# Nanobody designs against a cupredoxin family copper-binding protein

The target was a cupredoxin family copper-binding protein from the Terrabacteria group.

Target sequence: MVLLAGCRAPAPTPTPQPSPTATLAPTPGPSPTAAPTSPPTPAPSAQQVSIEGFAFSPQTITVARGTTVVLTNKDAVPHTVTSDDSVFDSGSLAQGATYSYIFDQSGTFTYYCAFHPYMKGTVIVQ

Starting nanobody, numbered sequentially along the chain: QVQLVESGGGLVQAGGSLRLSCAASGSGIIILPMGWYRQAPGKQRELVAAIISSGRTYYADSVKGRFTISRDNAKNTVYLQMNSLKPGDTAVYYCNLEVLVNGRYGRYWGQGTQVTVSS

In silico complex, binder last:
Amino acid sequence: MVLLAGCRAPAPTPTPQPSPTATLAPTPGPSPTAAPTSPPTPAPSAQQVSIEGFAFSPQTITVARGTTVVLTNKDAVPHTVTSDDSVFDSGSLAQGATYSYIFDQSGTFTYYCAFHPYMKGTVIVQ
Amino acid sequence: QVQLVESGGGLVQAGGSLRLSCAASGSGIIILPMGWYRQAPGKQRELVAAIISSGRTYYADSVKGRFTISRDNAKNTVYLQMNSLKPGDTAVYYCNLEVLVNGRYGRYWGQGTQVTVSS
Repeated sequence: MVLLAGCRAPAPTPTPQPSPTATLAPTPGPSPTAAPTSPPTPAPSAQQVSIEGFAFSPQTITVARGTTVVLTNKDAVPHTVTSDDSVFDSGSLAQGATYSYIFDQSGTFTYYCAFHPYMKGTVIVQ
Repeated sequence: QVQLVESGGGLVQAGGSLRLSCAASGSGIIILPMGWYRQAPGKQRELVAAIISSGRTYYADSVKGRFTISRDNAKNTVYLQMNSLKPGDTAVYYCNLEVLVNGRYGRYWGQGTQVTVSS
């Protein structure tokens, strides 16, 4: 059975997942694209951010355009990844849940946890 | 079941001090962040101060240096010491408590206590 087949409607457009009912579903695996002319580099760049101890770690990251940022809630309490300018919002992330967002516009993007507004993070996209 | 009891509000002249308390009771609870929020008429509720289980504290910029949050773990009580009060500190102050009860998350709010700072 083809798991990737259109058993599902396409993923929501720019918001990776509308609600954190997501099990720990990964983004699609590495692209099956044939080797490009450049060295073998992971086509999707991924940057990990841990949500733990009521903090985003690292608190500030700098990434290239097109980088996927994957945030994982390691706390026993729920958290959100909510952008200050309404560009992205994970909704409630239970323990172990992940949220992924692809940053393909340069700029500085700040975010916080809506349940704990003192939890703040920053993504600088170059 | 978690119960919250807030106390310590009232009317005070500018420059004065008040100490708010919020005591949590209940069996089998693990208390995580504790905090104080406030809401002035016509404004959104805002964080004033928080203390998480590690003891790390957070303060709104408007209260830094004047307010101190602390907790007494033996009494499951959070305190907000408010010094050098200004009329702009007038609001209803709400205690907030986040707990795990047998691994189940709950967030609890007090009923609010009025703080009025007269000039």

All structures and binding outcomes described here were computed, not measured.

## 1. Positions 33 and 56

With aspartate in place of Pro33 in CDR1 and glutamate in place of Arg56 in CDR2, computed binding went down. Pro33 had rested against target Phe54, and Arg56 had hydrogen-bonded to the backbone of target Gly53. No reliable pose emerged, and the two effects could not be separated. The starting nanobody remained the template.

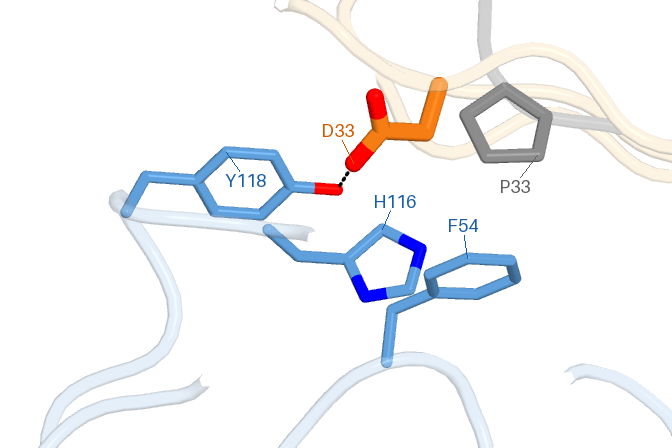
Aspartate (orange) in place of Pro33 (gray), with target Phe54, His116 and Tyr118 in blue. Each close-up shows one of several predicted models, with close polar atoms joined by dashes; the discussion ignores those that don't recur across predictions.

## 2. Position 98

Tyrosine in place of Glu98 in CDR3 was strongly disfavored by the calculation. The glutamate had touched and hydrogen-bonded to target His116, whereas the new design could not be placed with confidence. A bulky, neutral ring was probably a poor replacement for a carboxylate beside this histidine.

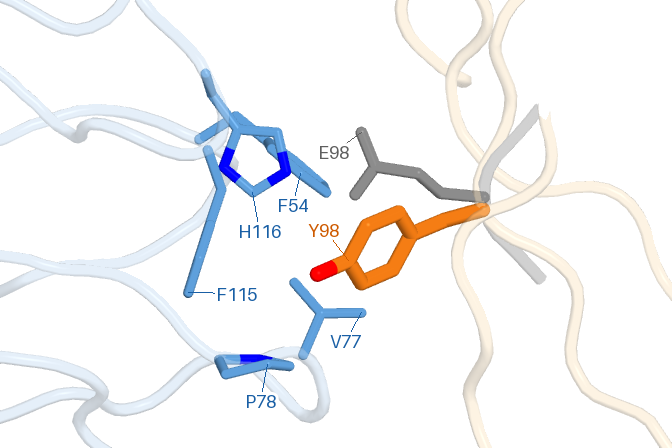
Tyrosine in place of Glu98, overlaid on the template's pose near target Val77, Phe115 and His116.

## 3. Position 33

Valine in place of Pro33 ranked higher, and this design became the template. Both residues lay against target Phe54, although the pose shifted. The branched side chain may have fitted the ring better, but the contacts alone did not explain the gain.

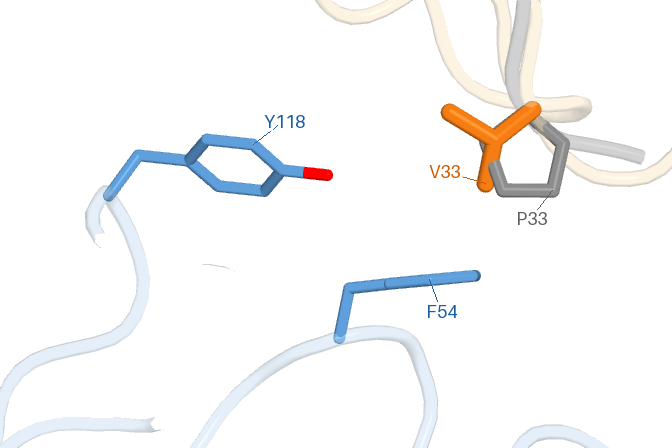
Valine in place of Pro33 near target Phe54 and Tyr118, with the earlier binder overlaid on the new pose.

## 4. Position 105

Threonine in place of Tyr105 in CDR3 lowered computed binding. Tyrosine had covered target Val77 and Pro78, while threonine reached only Val77. The binder also moved, and its Leu32 lost contact with Val77. Thinner coverage of this nonpolar patch was a plausible cause.

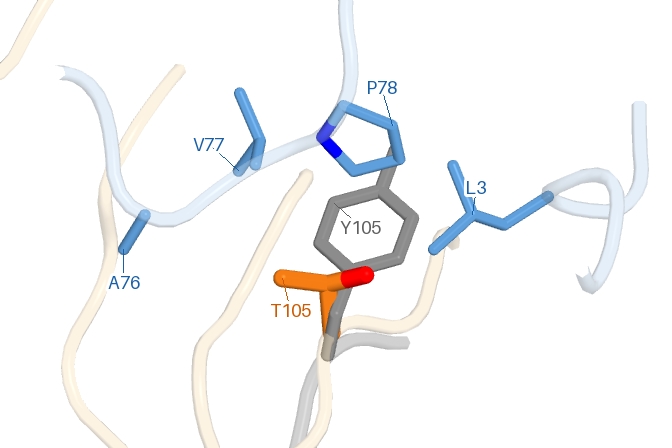
Threonine in place of Tyr105 near target Ala76, Val77 and Pro78, with the earlier binder overlaid on the new pose.

## 5. Positions 100 and 105

A design with tryptophan in place of Leu100 and isoleucine in place of Tyr105, both in CDR3, ranked far lower. Leu100 had only grazed target Ala76, while Tyr105 had lain across target Val77 and Pro78. No dependable pose was found. Crowding by tryptophan or loss of the tyrosine ring could have been responsible.

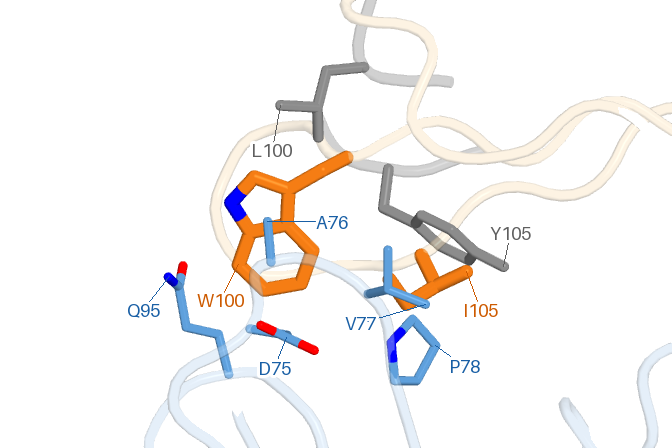
Tryptophan in place of Leu100 and isoleucine in place of Tyr105, overlaid on the template's pose near target Ala76, Val77 and Pro78.

## 6. Positions 33, 98 and 105

Glutamine in place of Val33, aspartate in place of Glu98 and threonine in place of Tyr105 together raised computed binding, and all three entered the template.

Gln33 kept the contact with target Phe54, reached His116 and hydrogen-bonded to Tyr118, which valine's side chain could not do. Asp98 retained the hydrogen bond to target His116 and now packed against Val77, while Thr105 met target Ala76 and Val77. In the shifted pose, binder Leu32 moved from target Val77 to Phe54, framework Tyr37 met target Pro117, and binder Ile52 reached target Tyr118. Binder Arg56 lost its hydrogen bonds to the target backbone.

Threonine at 105 had been disfavored alone, so its effect may have depended on its neighbors or been outweighed by them. No single substitution could be credited.

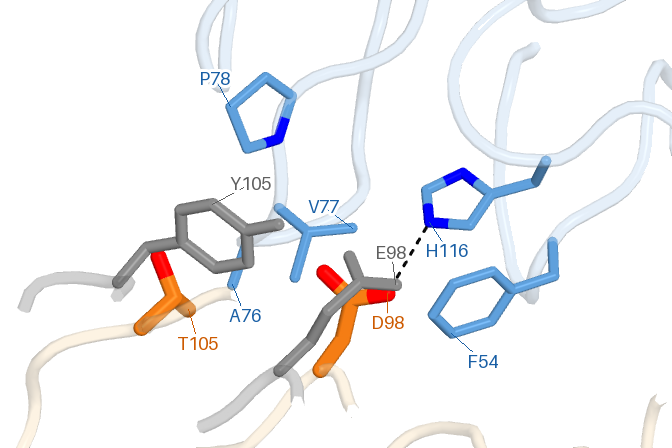
Threonine in place of Tyr105 and aspartate in place of Glu98, with target Ala76, Val77, Pro78 and His116.

## 7. Position 52

The calculation disfavored leucine in place of Ile52 in CDR2. Both isomers touched target Phe54 and Tyr118, so the contacts offered no explanation. Branching close to the backbone may have suited the space beside these rings better.

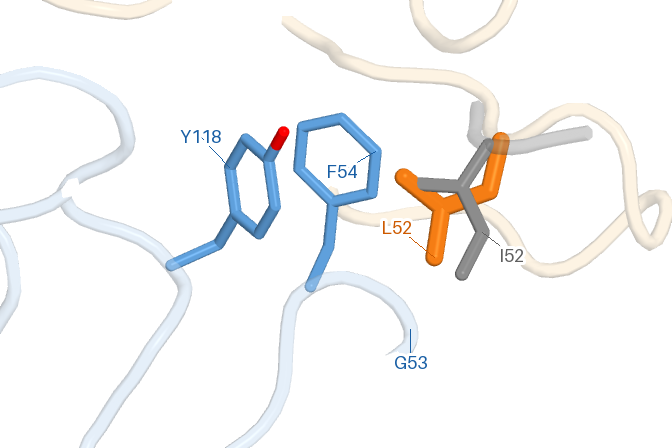
Leucine in place of Ile52, with target Gly53, Phe54 and Tyr118.

## 8. Positions 32 and 33

With tyrosine in place of Leu32 and histidine in place of Gln33 in CDR1, the design ranked lower. Histidine preserved glutamine's contacts, including the hydrogen bond to target Tyr118, but Tyr32 lay against target Ala76 and Val77 instead of Phe54.

Binder Tyr37, Ile52 and Asp98 lost their respective contacts with target Pro117, Tyr118 and Val77. These losses apparently outweighed a restored hydrogen bond from Arg56 to target Gly53 and a new contact between Thr105 and target Pro78.

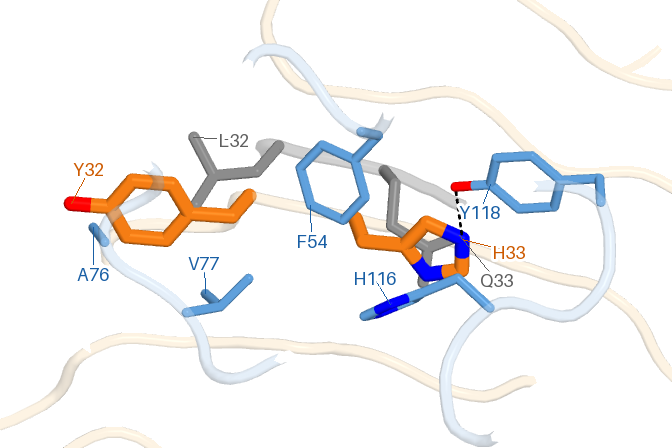
Tyrosine in place of Leu32 and histidine in place of Gln33, with target Phe54, Ala76, Val77, His116 and Tyr118.

## 9. Positions 50 and 98

Tyrosine in place of Ala50 in CDR2 and phenylalanine in place of Asp98 sent computed binding sharply down. Ala50 had sat against target Tyr118, where a large ring may not have fitted, and phenylalanine could not reproduce the hydrogen bond to target His116. The pose was too uncertain to check either idea.

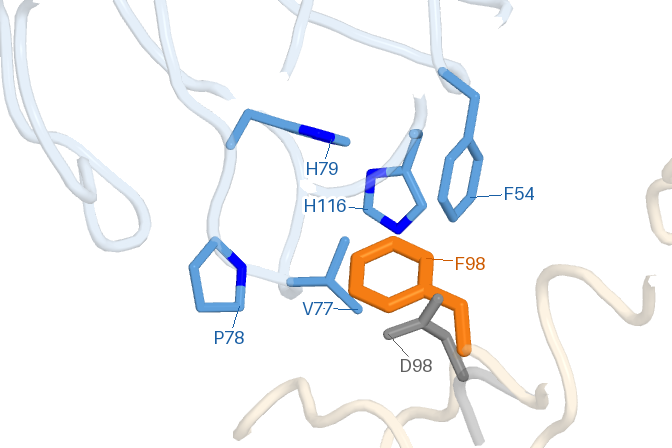
Phenylalanine in place of Asp98, overlaid on the template's pose near target Phe54, Val77 and His116.

## 10. Positions 52, 58 and 107

Alanine in place of Ile52, phenylalanine in place of Tyr58 and leucine in place of Arg107 were heavily disfavored by the calculation. In CDR2, Ile52 had touched target Phe54 and shared Tyr118 with binder Tyr58. In CDR3, Arg107 had hydrogen-bonded to target His116 and the Phe115 backbone. Each substitution removed bulk or a polar group, but no trustworthy pose resulted and their individual costs stayed unknown.

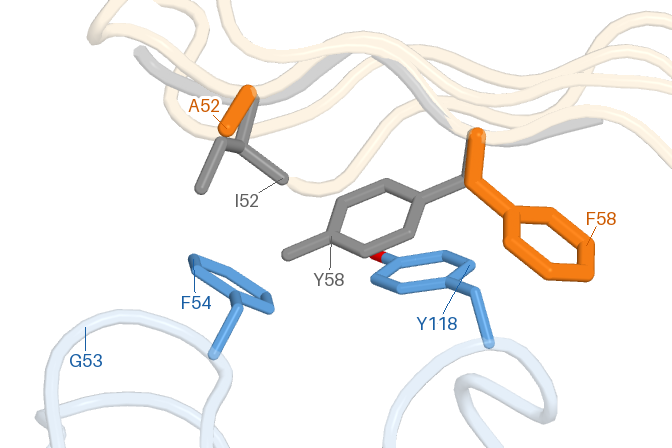
Alanine in place of Ile52 and phenylalanine in place of Tyr58, overlaid on the template's pose near target Gly53, Phe54 and Tyr118.

## 11. Positions 52 and 103

With valine in place of Ile52 and aspartate in place of Gly103 in CDR3, computed binding went up, and both were carried forward. Valine, branched like isoleucine but smaller, kept contact with target Phe54 and Tyr118. The pose adjusted, and binder Arg56 regained its hydrogen bond to the backbone of target Gly53. Position 103 made no lasting target contact before or after, though an indirect contribution remained possible.

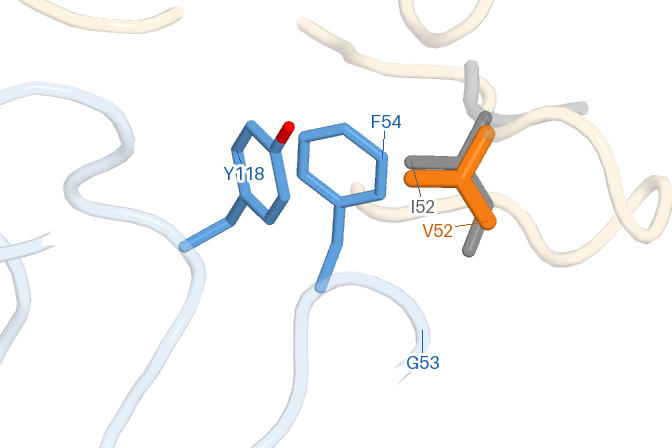
Valine in place of Ile52, with target Gly53, Phe54 and Tyr118.

## 12. Position 107

Isoleucine in place of Arg107 ranked lower. Arginine had leaned on target Phe115 and hydrogen-bonded to its backbone and to His116. Isoleucine made no persistent contact, probably because it was shorter and lacked a side-chain donor. The binder shifted, and its Asp98 came away from target Val77.

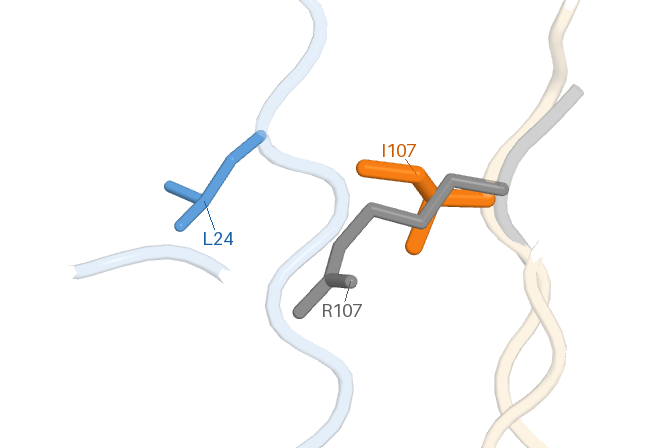
Isoleucine in place of Arg107, with target Leu24 drawn and the earlier binder overlaid on the new pose.

## 13. Positions 33, 58 and 98

Combining leucine in place of Gln33, phenylalanine in place of Tyr58 and glutamate in place of Asp98 brought a large drop in computed binding. Leu33 touched target Phe54 and Tyr118 but lacked glutamine's hydrogen bond and His116 contact. Phe58 still met target Tyr118, and Glu98 still bonded to target His116 but left Val77.

As the pose moved, binder Tyr37 and Val52 parted from target Pro117 and Tyr118, respectively, and Arg107 lost its bond to target His116. The cost appeared to be spread across the interface.

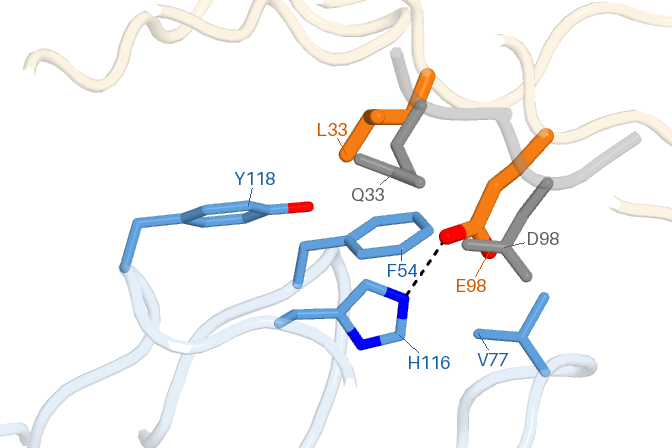
Leucine in place of Gln33 and glutamate in place of Asp98, with target Phe54, Val77, His116 and Tyr118.

## 14. Position 52

Tryptophan in place of Val52 ranked far below the template. Valine had nestled against target Phe54 and Tyr118, and the new design found no convincing pose. The indole was probably too large for that space.

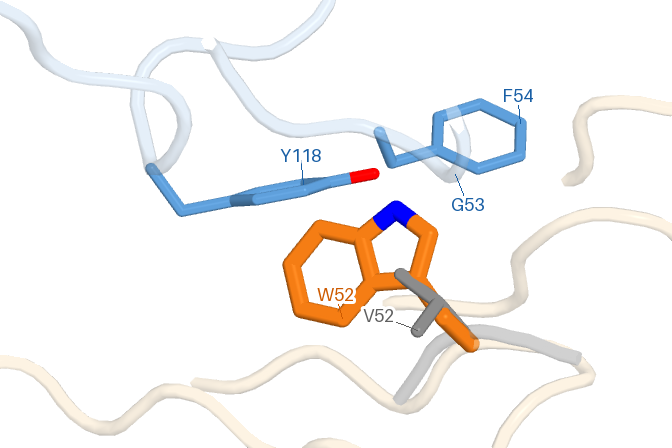
Tryptophan in place of Val52, overlaid on the template's pose near target Gly53, Phe54 and Tyr118.

## 15. Position 98

With leucine in place of Asp98, computed binding fell steeply. Aspartate had touched target Val77 and hydrogen-bonded to His116, while the leucine design could not be reliably positioned. As with tyrosine and phenylalanine here, losing the histidine's carboxylate partner was a likely cause.

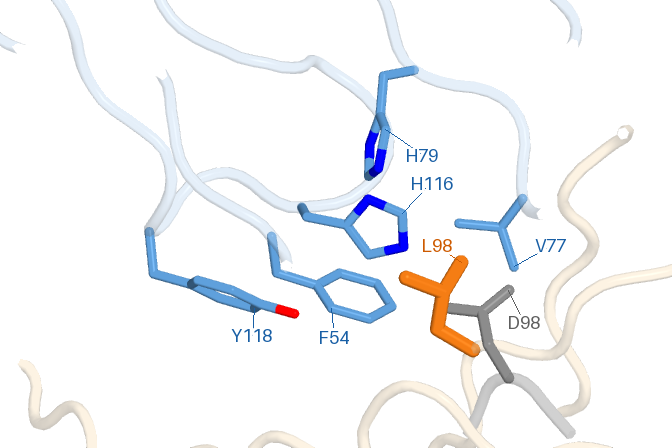
Leucine in place of Asp98, overlaid on the template's pose near target Val77, His79 and His116.

## 16. Position 107

Tyrosine in place of Arg107 was favored by the calculation and was kept. In a shifted pose, it preserved both the packing against target Phe115 and the hydrogen bond to that residue's backbone, while giving up the bond to His116. A ring tipped with a hydroxyl may have matched the phenylalanine better than a flexible, charged chain.

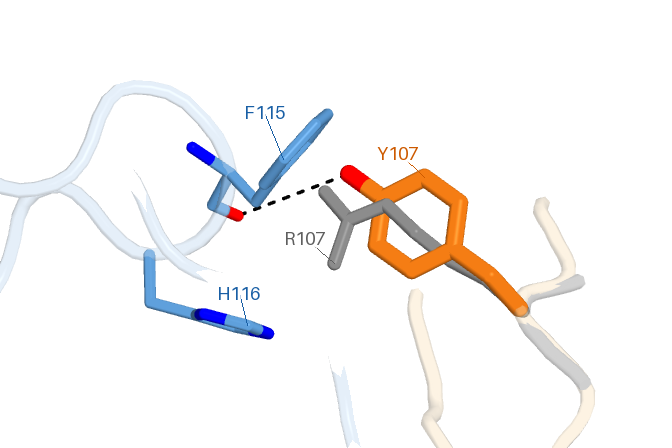
Tyrosine in place of Arg107, with target Phe115 and His116.

## What the predictions favored

Design 16 was the best overall, ranking far higher than the starting nanobody, with a confidently predicted interface. It carried Gln33, Val52, Asp98, Asp103, Thr105 and Tyr107.

Final sequence: QVQLVESGGGLVQAGGSLRLSCAASGSGIIILQMGWYRQAPGKQRELVAAIVSSGRTYYADSVKGRFTISRDNAKNTVYLQMNSLKPGDTAVYYCNLDVLVNDRTGYYWGQGTQVTVSS

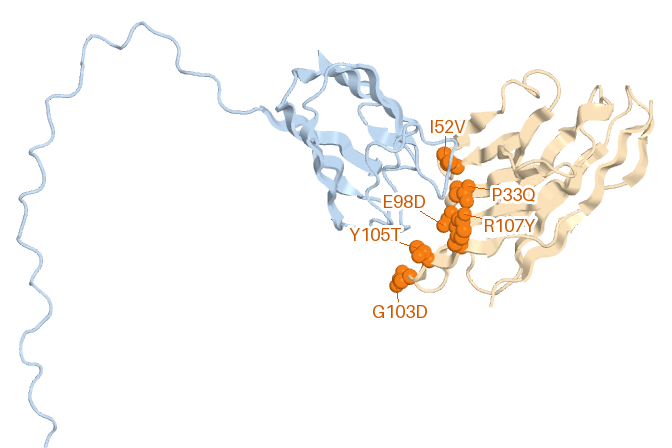
The final complex, with the target in pale blue, the binder in pale orange and side chains that differ from the start as orange spheres.

The predictions favored close packing around the target's Phe54 and Tyr118. Binder Leu32, Gln33 and Val52 met the first ring, and Leu47, Ala50, Val52 and Tyr58 met the second. Position 52 did best with a compact side chain branched near the backbone. Binder Tyr37 covered target Pro117, and Thr105 covered target Ala76 and Val77, although threonine was favored only alongside Gln33 and Asp98.

The preferred polar groups were an amide at binder position 33 for target Tyr118, a carboxylate at 98 for target His116, and a long donor at 107, preferably tyrosine, for the backbone of target Phe115. Binder Arg56 added hydrogen bonds to the backbone of target Gly53 and Phe54.

The calculation argued against leucine or tryptophan at 52, leucine or an aromatic ring at 98, and isoleucine at 107. Acids at 33 and 56 and large rings at 32, 50 and 100 were disfavored only in combinations, so the evidence against each was weaker.